The target was the bacterial large ribosomal subunit protein uL24: MAKAKVHVKKGDTVMVISGKSAGKKGKVLEVMPKEGRLVVEGANIAKRHTRPTQKMPQGGIVEKEAPMAGSNVMIFCPKCNAPRRINKEKVTAGGREKRIRVCNKCGEAFDK

The starting binder was a 113-residue nanobody, numbered here sequentially rather than by an antibody scheme: QVQLVESGGGLVQPGRSLRLSCAASGYTGSFVYMAWYRQAPGKQRELVASILRGGSTDYADSVKGRFTISRDNGKNTVYLQMNSLKPEDTAVYYCNVQPPEYWGQGTQVTVSS

Folding the sequences together gives this model.
Amino acid sequence: MAKAKVHVKKGDTVMVISGKSAGKKGKVLEVMPKEGRLVVEGANIAKRHTRPTQKMPQGGIVEKEAPMAGSNVMIFCPKCNAPRRINKEKVTAGGREKRIRVCNKCGEAFDK
Amino acid sequence: QVQLVESGGGLVQPGRSLRLSCAASGYTGSFVYMAWYRQAPGKQRELVASILRGGSTDYADSVKGRFTISRDNGKNTVYLQMNSLKPEDTAVYYCNVQPPEYWGQGTQVTVSS
Repeated sequence: MAKAKVHVKKGDTVMVISGKSAGKKGKVLEVMPKEGRLVVEGANIAKRHTRPTQKMPQGGIVEKEAPMAGSNVMIFCPKCNAPRRINKEKVTAGGREKRIRVCNKCGEAFDK
Repeated sequence: QVQLVESGGGLVQPGRSLRLSCAASGYTGSFVYMAWYRQAPGKQRELVASILRGGSTDYADSVKGRFTISRDNGKNTVYLQMNSLKPEDTAVYYCNVQPPEYWGQGTQVTVSS
């Protein structure tokens, strides 16, 4: 089986580019690499009726971000103020090669 | 032709501070990676601190909490604020930028009584 791959990382700011949440911008809360999916803050909100629990014995309605396909998002470049593709730049840091994710248009670095 | 000009080195007493600057001239782009390295006599050059265009930083353990790297992308300039200097910080400090890879000529920092 081919391994699913998600081009963004937890903590990245992304824009949803397709589906019901298209146009929403948010941080990546979770990445599910094996499924090729992710959770984006404020996007793909599902309303759930919760069952009674010890902490919430009455239950209730909870709104929570549901996972979406990685292909539905693009990384958001704050300098361009737009969704962008990712290029990788090779640098040597402390004697080791590293690949830095950068905006394909302006070169702004996305890695921390 | 690209030139990296380091400044701000010197002789200081332990516990004092210095601020290093490195300005790149002759380059019209913006570097993704900027860093300070240092080399004491008889030792290998070591990474001190690095900073990415987006502001993410990394520090050698020996300088964490004492040194701060920063950059001004508009001026293609990287800074190193060195507080609480110790004799073991004595070295030639080199500015490094990538890509492309360029190195400065180095500036001497000496911490001694």

The site comprised target strand residues Glu89 to Ala93, Ile100 and Val102, and loop residues Gly94, Gly95 and Gly107 to Lys112. The binder's CDR1 and CDR3 lay against the strands, its framework against Gly94, and its CDR2 mainly against the C-terminal loop. All structures and effects reported here came from a computational assessment of the interface, not from measurement. Each variant carried one substitution and was compared with the incumbent, the best design up to that point.

R53M, in CDR2, reduced predicted binding. The binder's Arg53 had rested against target Gly107 and hydrogen-bonded to its backbone, whereas the variant could not be placed reliably. A methionine side chain has no hydrogen-bond donor, which may have made it a poor partner for exposed backbone.

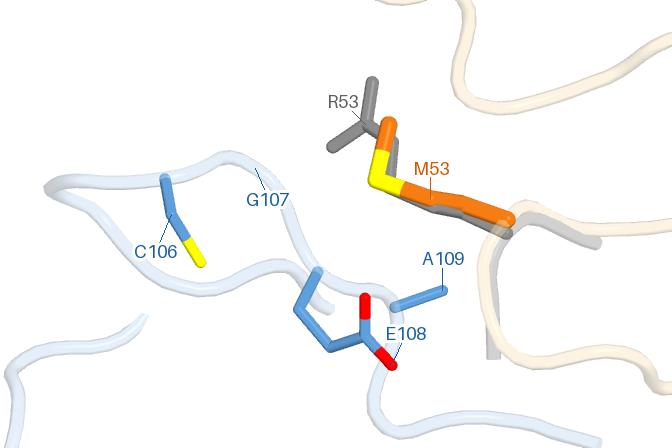
R53M near target Cys106 to Ala109, with the old side chain in gray, the new one in orange and target residues in blue. These views use one predicted model apiece and draw its polar contacts as dashes; some don't hold up in repeat predictions, and the text doesn't count them.

Q98M, in CDR3, greatly reduced predicted binding. The binder's Gln98 had contacted target Val91 and Thr92 and formed a hydrogen bond with the Thr92 backbone. Methionine is similar in length but lacks the amide, a plausible reason why no dependable complex emerged.

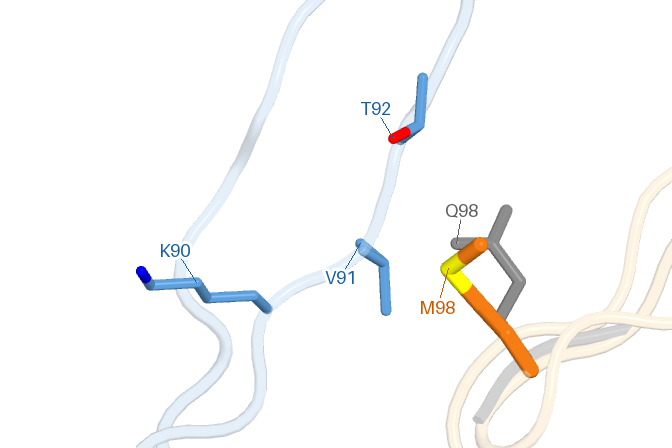
Q98M overlaid on the incumbent's pose, beside target Lys90, Val91 and Thr92.

With G54R, in CDR2, predicted binding was sharply reduced. The binder's Gly54 had only grazed target Glu108 and Ala109, and the arginine variant had no well-defined binding mode. Despite the nearby acidic residue, the long side chain may have been too bulky.

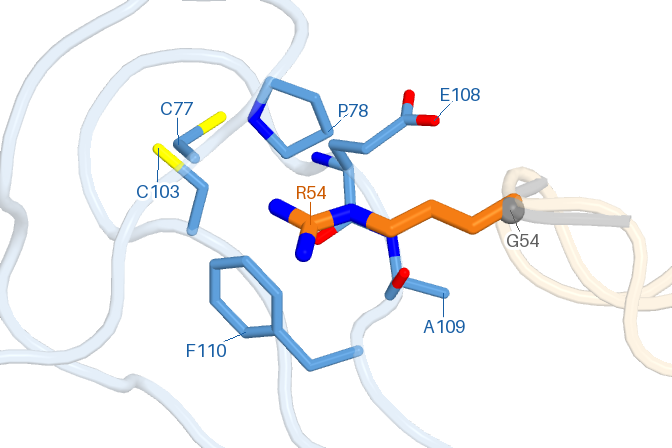
G54R overlaid on the incumbent's pose, with target Cys77, Pro78, Cys103 and Glu108 to Phe110.

V32A, in CDR1, also brought a large reduction in predicted binding. The binder's Val32 had sat on the hydrophobic side chains of target Ile100 and Val102. Alanine was probably too short to cover them, and the variant's placement was uncertain.

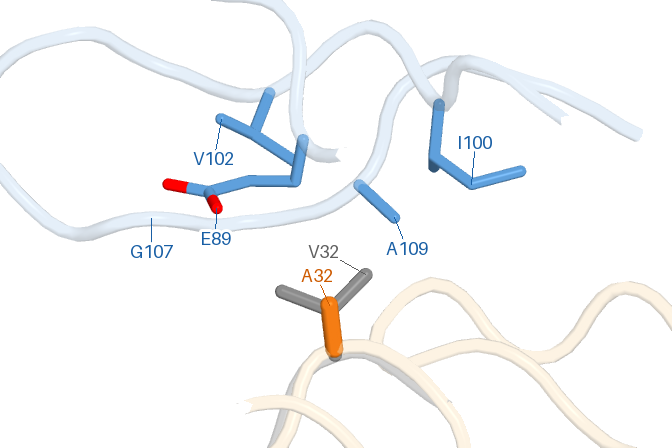
V32A overlaid on the incumbent's pose, with target Glu89, Ile100, Val102, Gly107 and Ala109.

Q98L strongly reduced predicted binding and gave no credible complex. Leucine could in principle have kept a nonpolar contact with target Val91, but its side chain could not reproduce the glutamine's hydrogen bond to the Thr92 backbone.

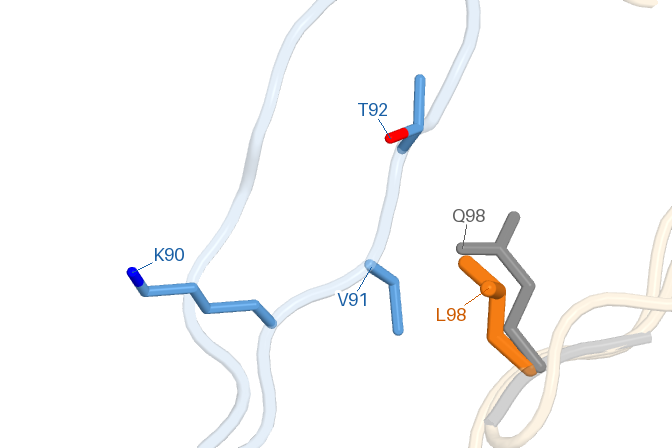
Q98L overlaid on the incumbent's pose, beside target Lys90, Val91 and Thr92.

For S56E, in CDR2, predicted binding was much reduced. The binder's Ser56 had lain against target Lys112, where a glutamate might have formed a salt bridge, yet no reliable pose was obtained. The contacts did not explain this, although added bulk or repulsion from target Asp111 was possible.

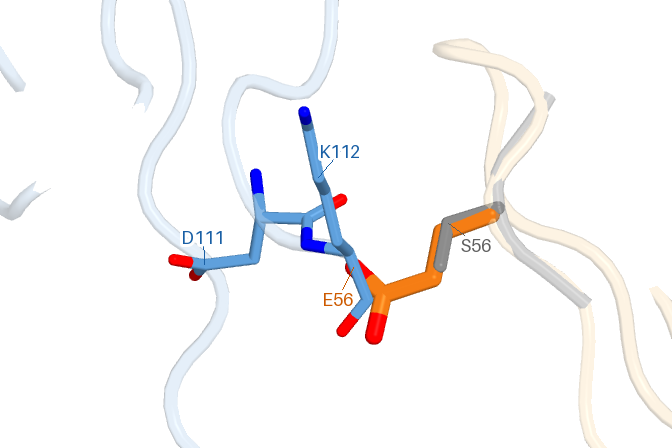
S56E overlaid on the incumbent's pose, beside target Asp111 and Lys112.

G54N improved predicted binding. Where glycine had made only glancing contact, the binder's Asn54 rested on target Ala109 and hydrogen-bonded to the backbone of Ala109 and Asp111. A short, neutral amide can both donate and accept hydrogen bonds, which probably suited this loop. The G54N variant became the incumbent.

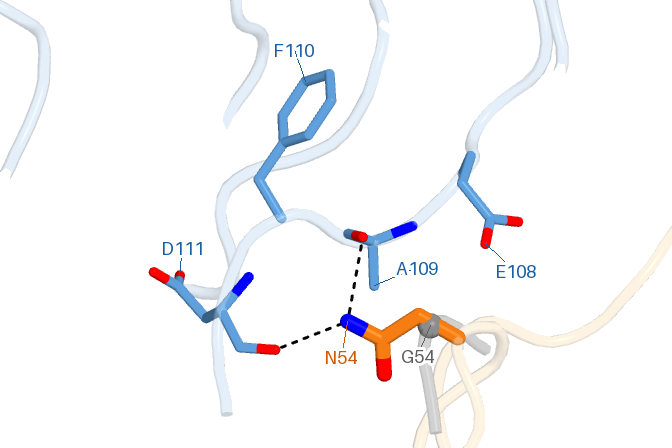
G54N beside target Glu108, Ala109, Phe110 and Asp111.

Q98L, tested again with Asn54 present, greatly reduced predicted binding. No trustworthy pose replaced the binder's Gln98 contacts with target Val91 and Thr92, suggesting that the new CDR2 hydrogen bonds could not compensate for the one made by CDR3.

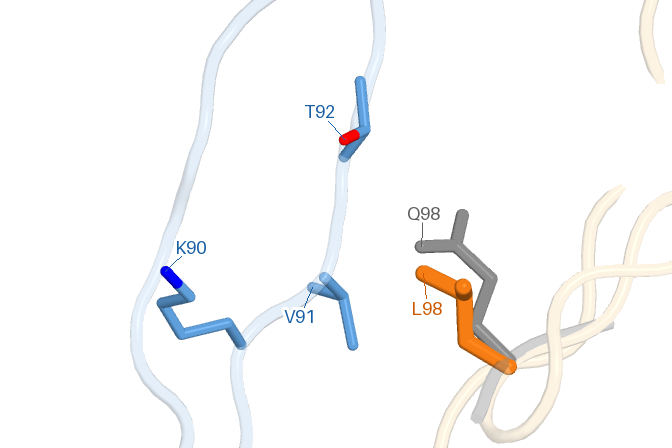
Q98L overlaid on the pose of the G54N incumbent, beside target Lys90, Val91 and Thr92.

Q98F likewise left predicted binding heavily reduced and the binder's position unresolved. An aromatic ring offered more nonpolar surface to target Val91 than glutamine had, but no polar group for the Thr92 backbone, and it may also have crowded the strand.

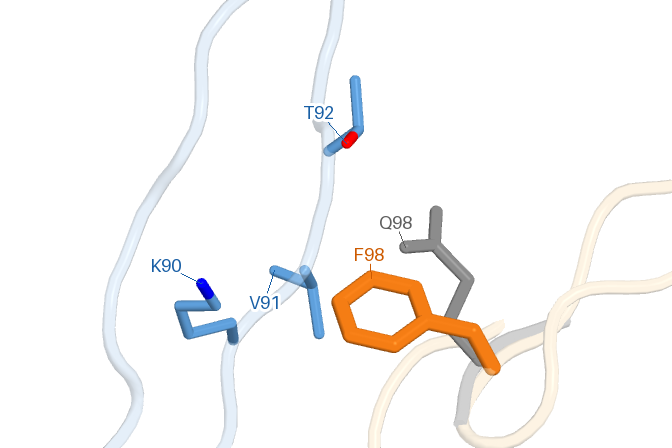
Q98F overlaid on the incumbent's pose, beside target Lys90, Val91 and Thr92.

N54D caused a steep reduction in predicted binding, with no reliable complex. Aspartate has nearly the shape of the binder's Asn54, which had bonded to the backbone of target Ala109 and Asp111. It lacks the amide donor, however, and brings negative charge close to target Glu108 and Asp111; either difference could have been responsible.

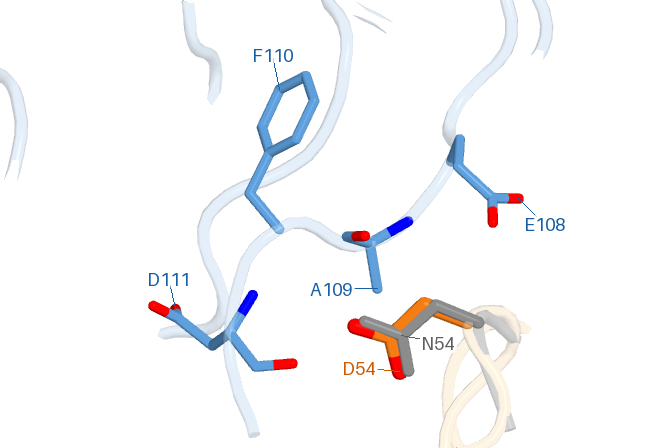
N54D overlaid on the incumbent's pose, beside target Glu108 to Asp111.

With Y33A, in CDR1, predicted binding was greatly reduced. The binder's Tyr33 had covered target Val91 and Ala93, and the alanine variant could not be docked with confidence. Removing the ring presumably left this small hydrophobic patch uncovered.

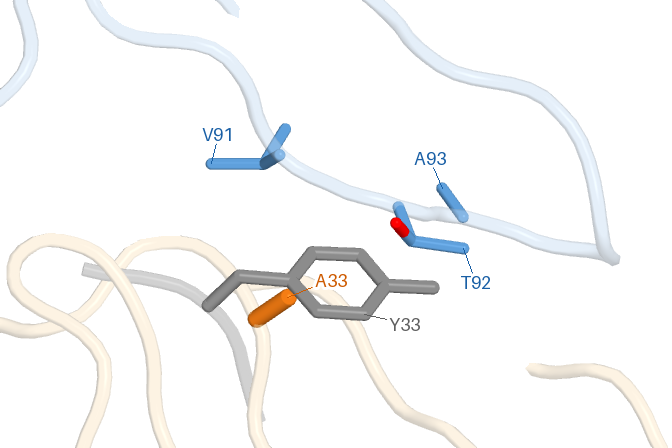
Y33A beside target Val91, Thr92 and Ala93.

V32L improved predicted binding. The binder's Leu32 kept the valine's contacts with target Ile100 and Val102 and also reached Glu89, while framework Leu47 gained contact with target Ala93. Together with the alanine result, this suggested that the surface rewarded a larger aliphatic side chain. The incumbent now carried V32L+G54N.

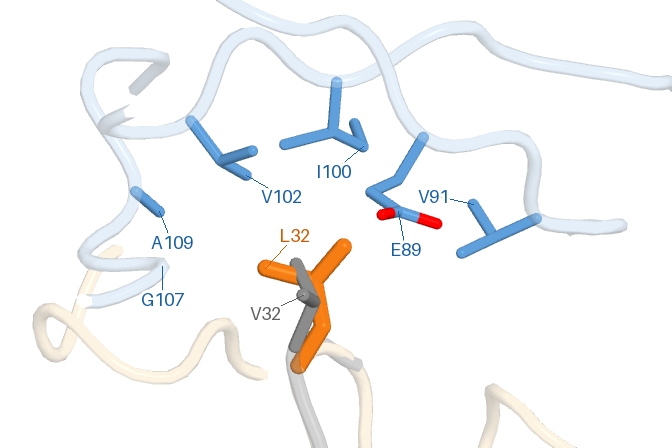
V32L among target Glu89, Val91, Ile100, Val102, Gly107 and Ala109.

Y33K reduced predicted binding by a wide margin and yielded no convincing pose. Lysine has a partly nonpolar chain, but it is flexible and ends in a charge, so it was probably a poor replacement for the flat ring that had covered target Val91 and Ala93.

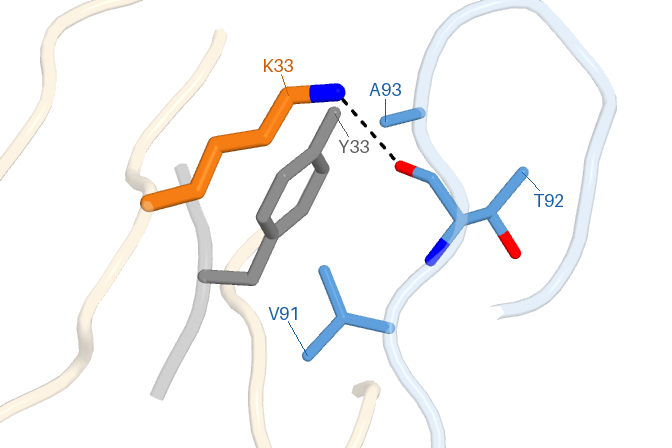
Y33K beside target Val91, Thr92 and Ala93.

For Q98R, predicted binding was again strongly reduced, and the complex was poorly defined. Arginine can donate hydrogen bonds, so that ability alone did not appear sufficient. The bond to the target's Thr92 backbone may have depended on glutamine's particular reach and neutral amide.

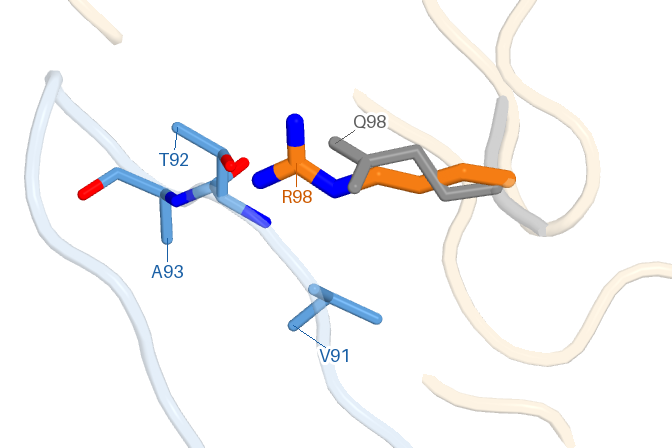
Q98R overlaid on the incumbent's pose, beside target Val91, Thr92 and Ala93.

Y33D produced a large reduction in predicted binding, without a dependable pose. Aspartate put a short, charged group where the binder's tyrosine had met nonpolar target Val91 and Ala93. The alanine, lysine and aspartate results were all consistent with a need for broad hydrophobic coverage here.

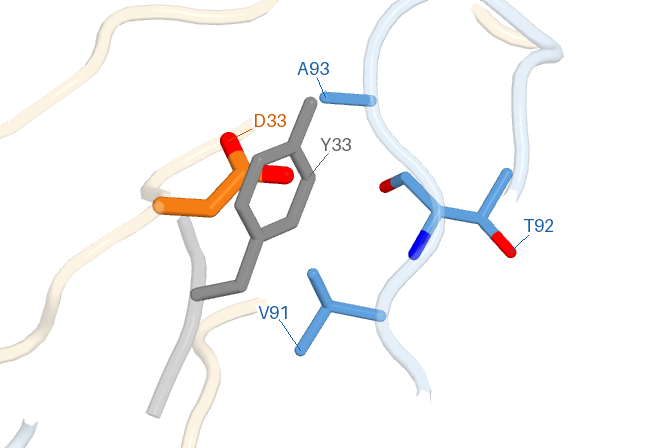
Y33D beside target Val91, Thr92 and Ala93.

R53N improved predicted binding. In the incumbent, the binder's Arg53 had hydrogen-bonded to the backbone of target Gly107. Asn53 kept that bond, added one to the Ala109 backbone and rested against Glu108. The binder's Leu32 also gained contact with target Ala109, and Asn54 with Glu108, suggesting that the shorter polar side chain let the surfaces fit more closely. The incumbent became V32L+R53N+G54N.

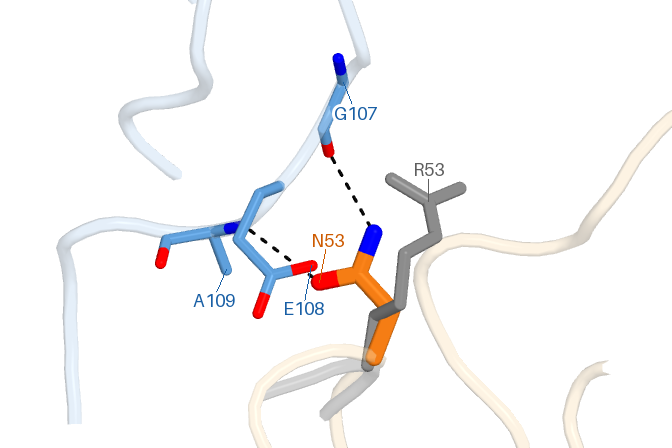
R53N beside target Gly107, Glu108 and Ala109.

Q98M, repeated on this incumbent, greatly reduced predicted binding. A pose was obtained this time, but it had shifted. The binder's Met98 only brushed target Lys90 and Val91, the hydrogen bond to Thr92 was gone, and framework Tyr37 lost its packing against target Gly94. Gln98 therefore appeared to help position the binder as a whole.

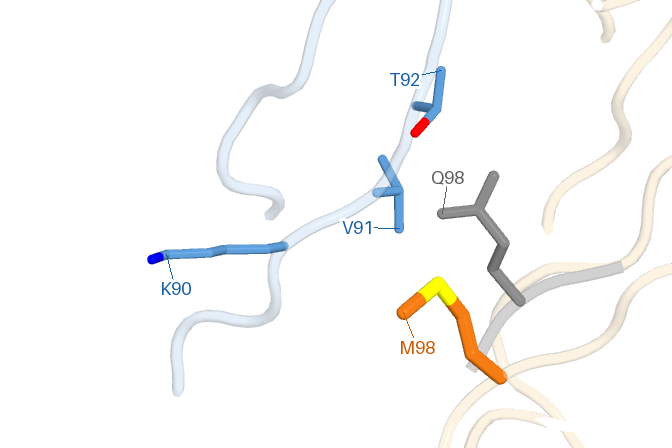
Q98M beside target Lys90, Val91 and Thr92.

The best design overall was V32L+R53N+G54N, which had a confidently modelled interface and greatly improved predicted binding relative to the start: QVQLVESGGGLVQPGRSLRLSCAASGYTGSFLYMAWYRQAPGKQRELVASILNNGSTDYADSVKGRFTISRDNGKNTVYLQMNSLKPEDTAVYYCNVQPPEYWGQGTQVTVSS

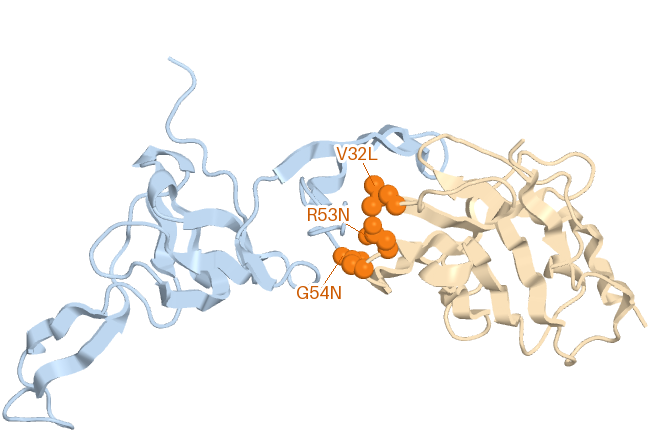
The whole final complex, with the target in pale blue, the binder in pale orange and the side chains that differ from the start as orange spheres.

The predictions favored a binder that covered the target's hydrophobic strand surface and hydrogen-bonded to the backbone on either side. For coverage, they favored leucine over smaller side chains at binder position 32, against target Ile100 and Val102, and the tyrosine ring at 33, against Val91 and Ala93. For backbone bonding, they favored neutral amides: glutamine at 98 for target Thr92, and asparagines at 53 and 54 for Gly107, Ala109 and Asp111. The binder's Tyr37, bonded to the target's Gly94 backbone, and its Leu47 and Leu52 also contributed contacts but were never varied.

The predictions disfavored alanine at binder positions 32 and 33, charged residues at 33 and 54, methionine at 53, glutamate in place of the small serine at 56, and every replacement tried for Gln98, whether aliphatic, aromatic or basic. Although the site had several charged residues, the modelled gains came from close packing and backbone hydrogen bonds rather than from added charge.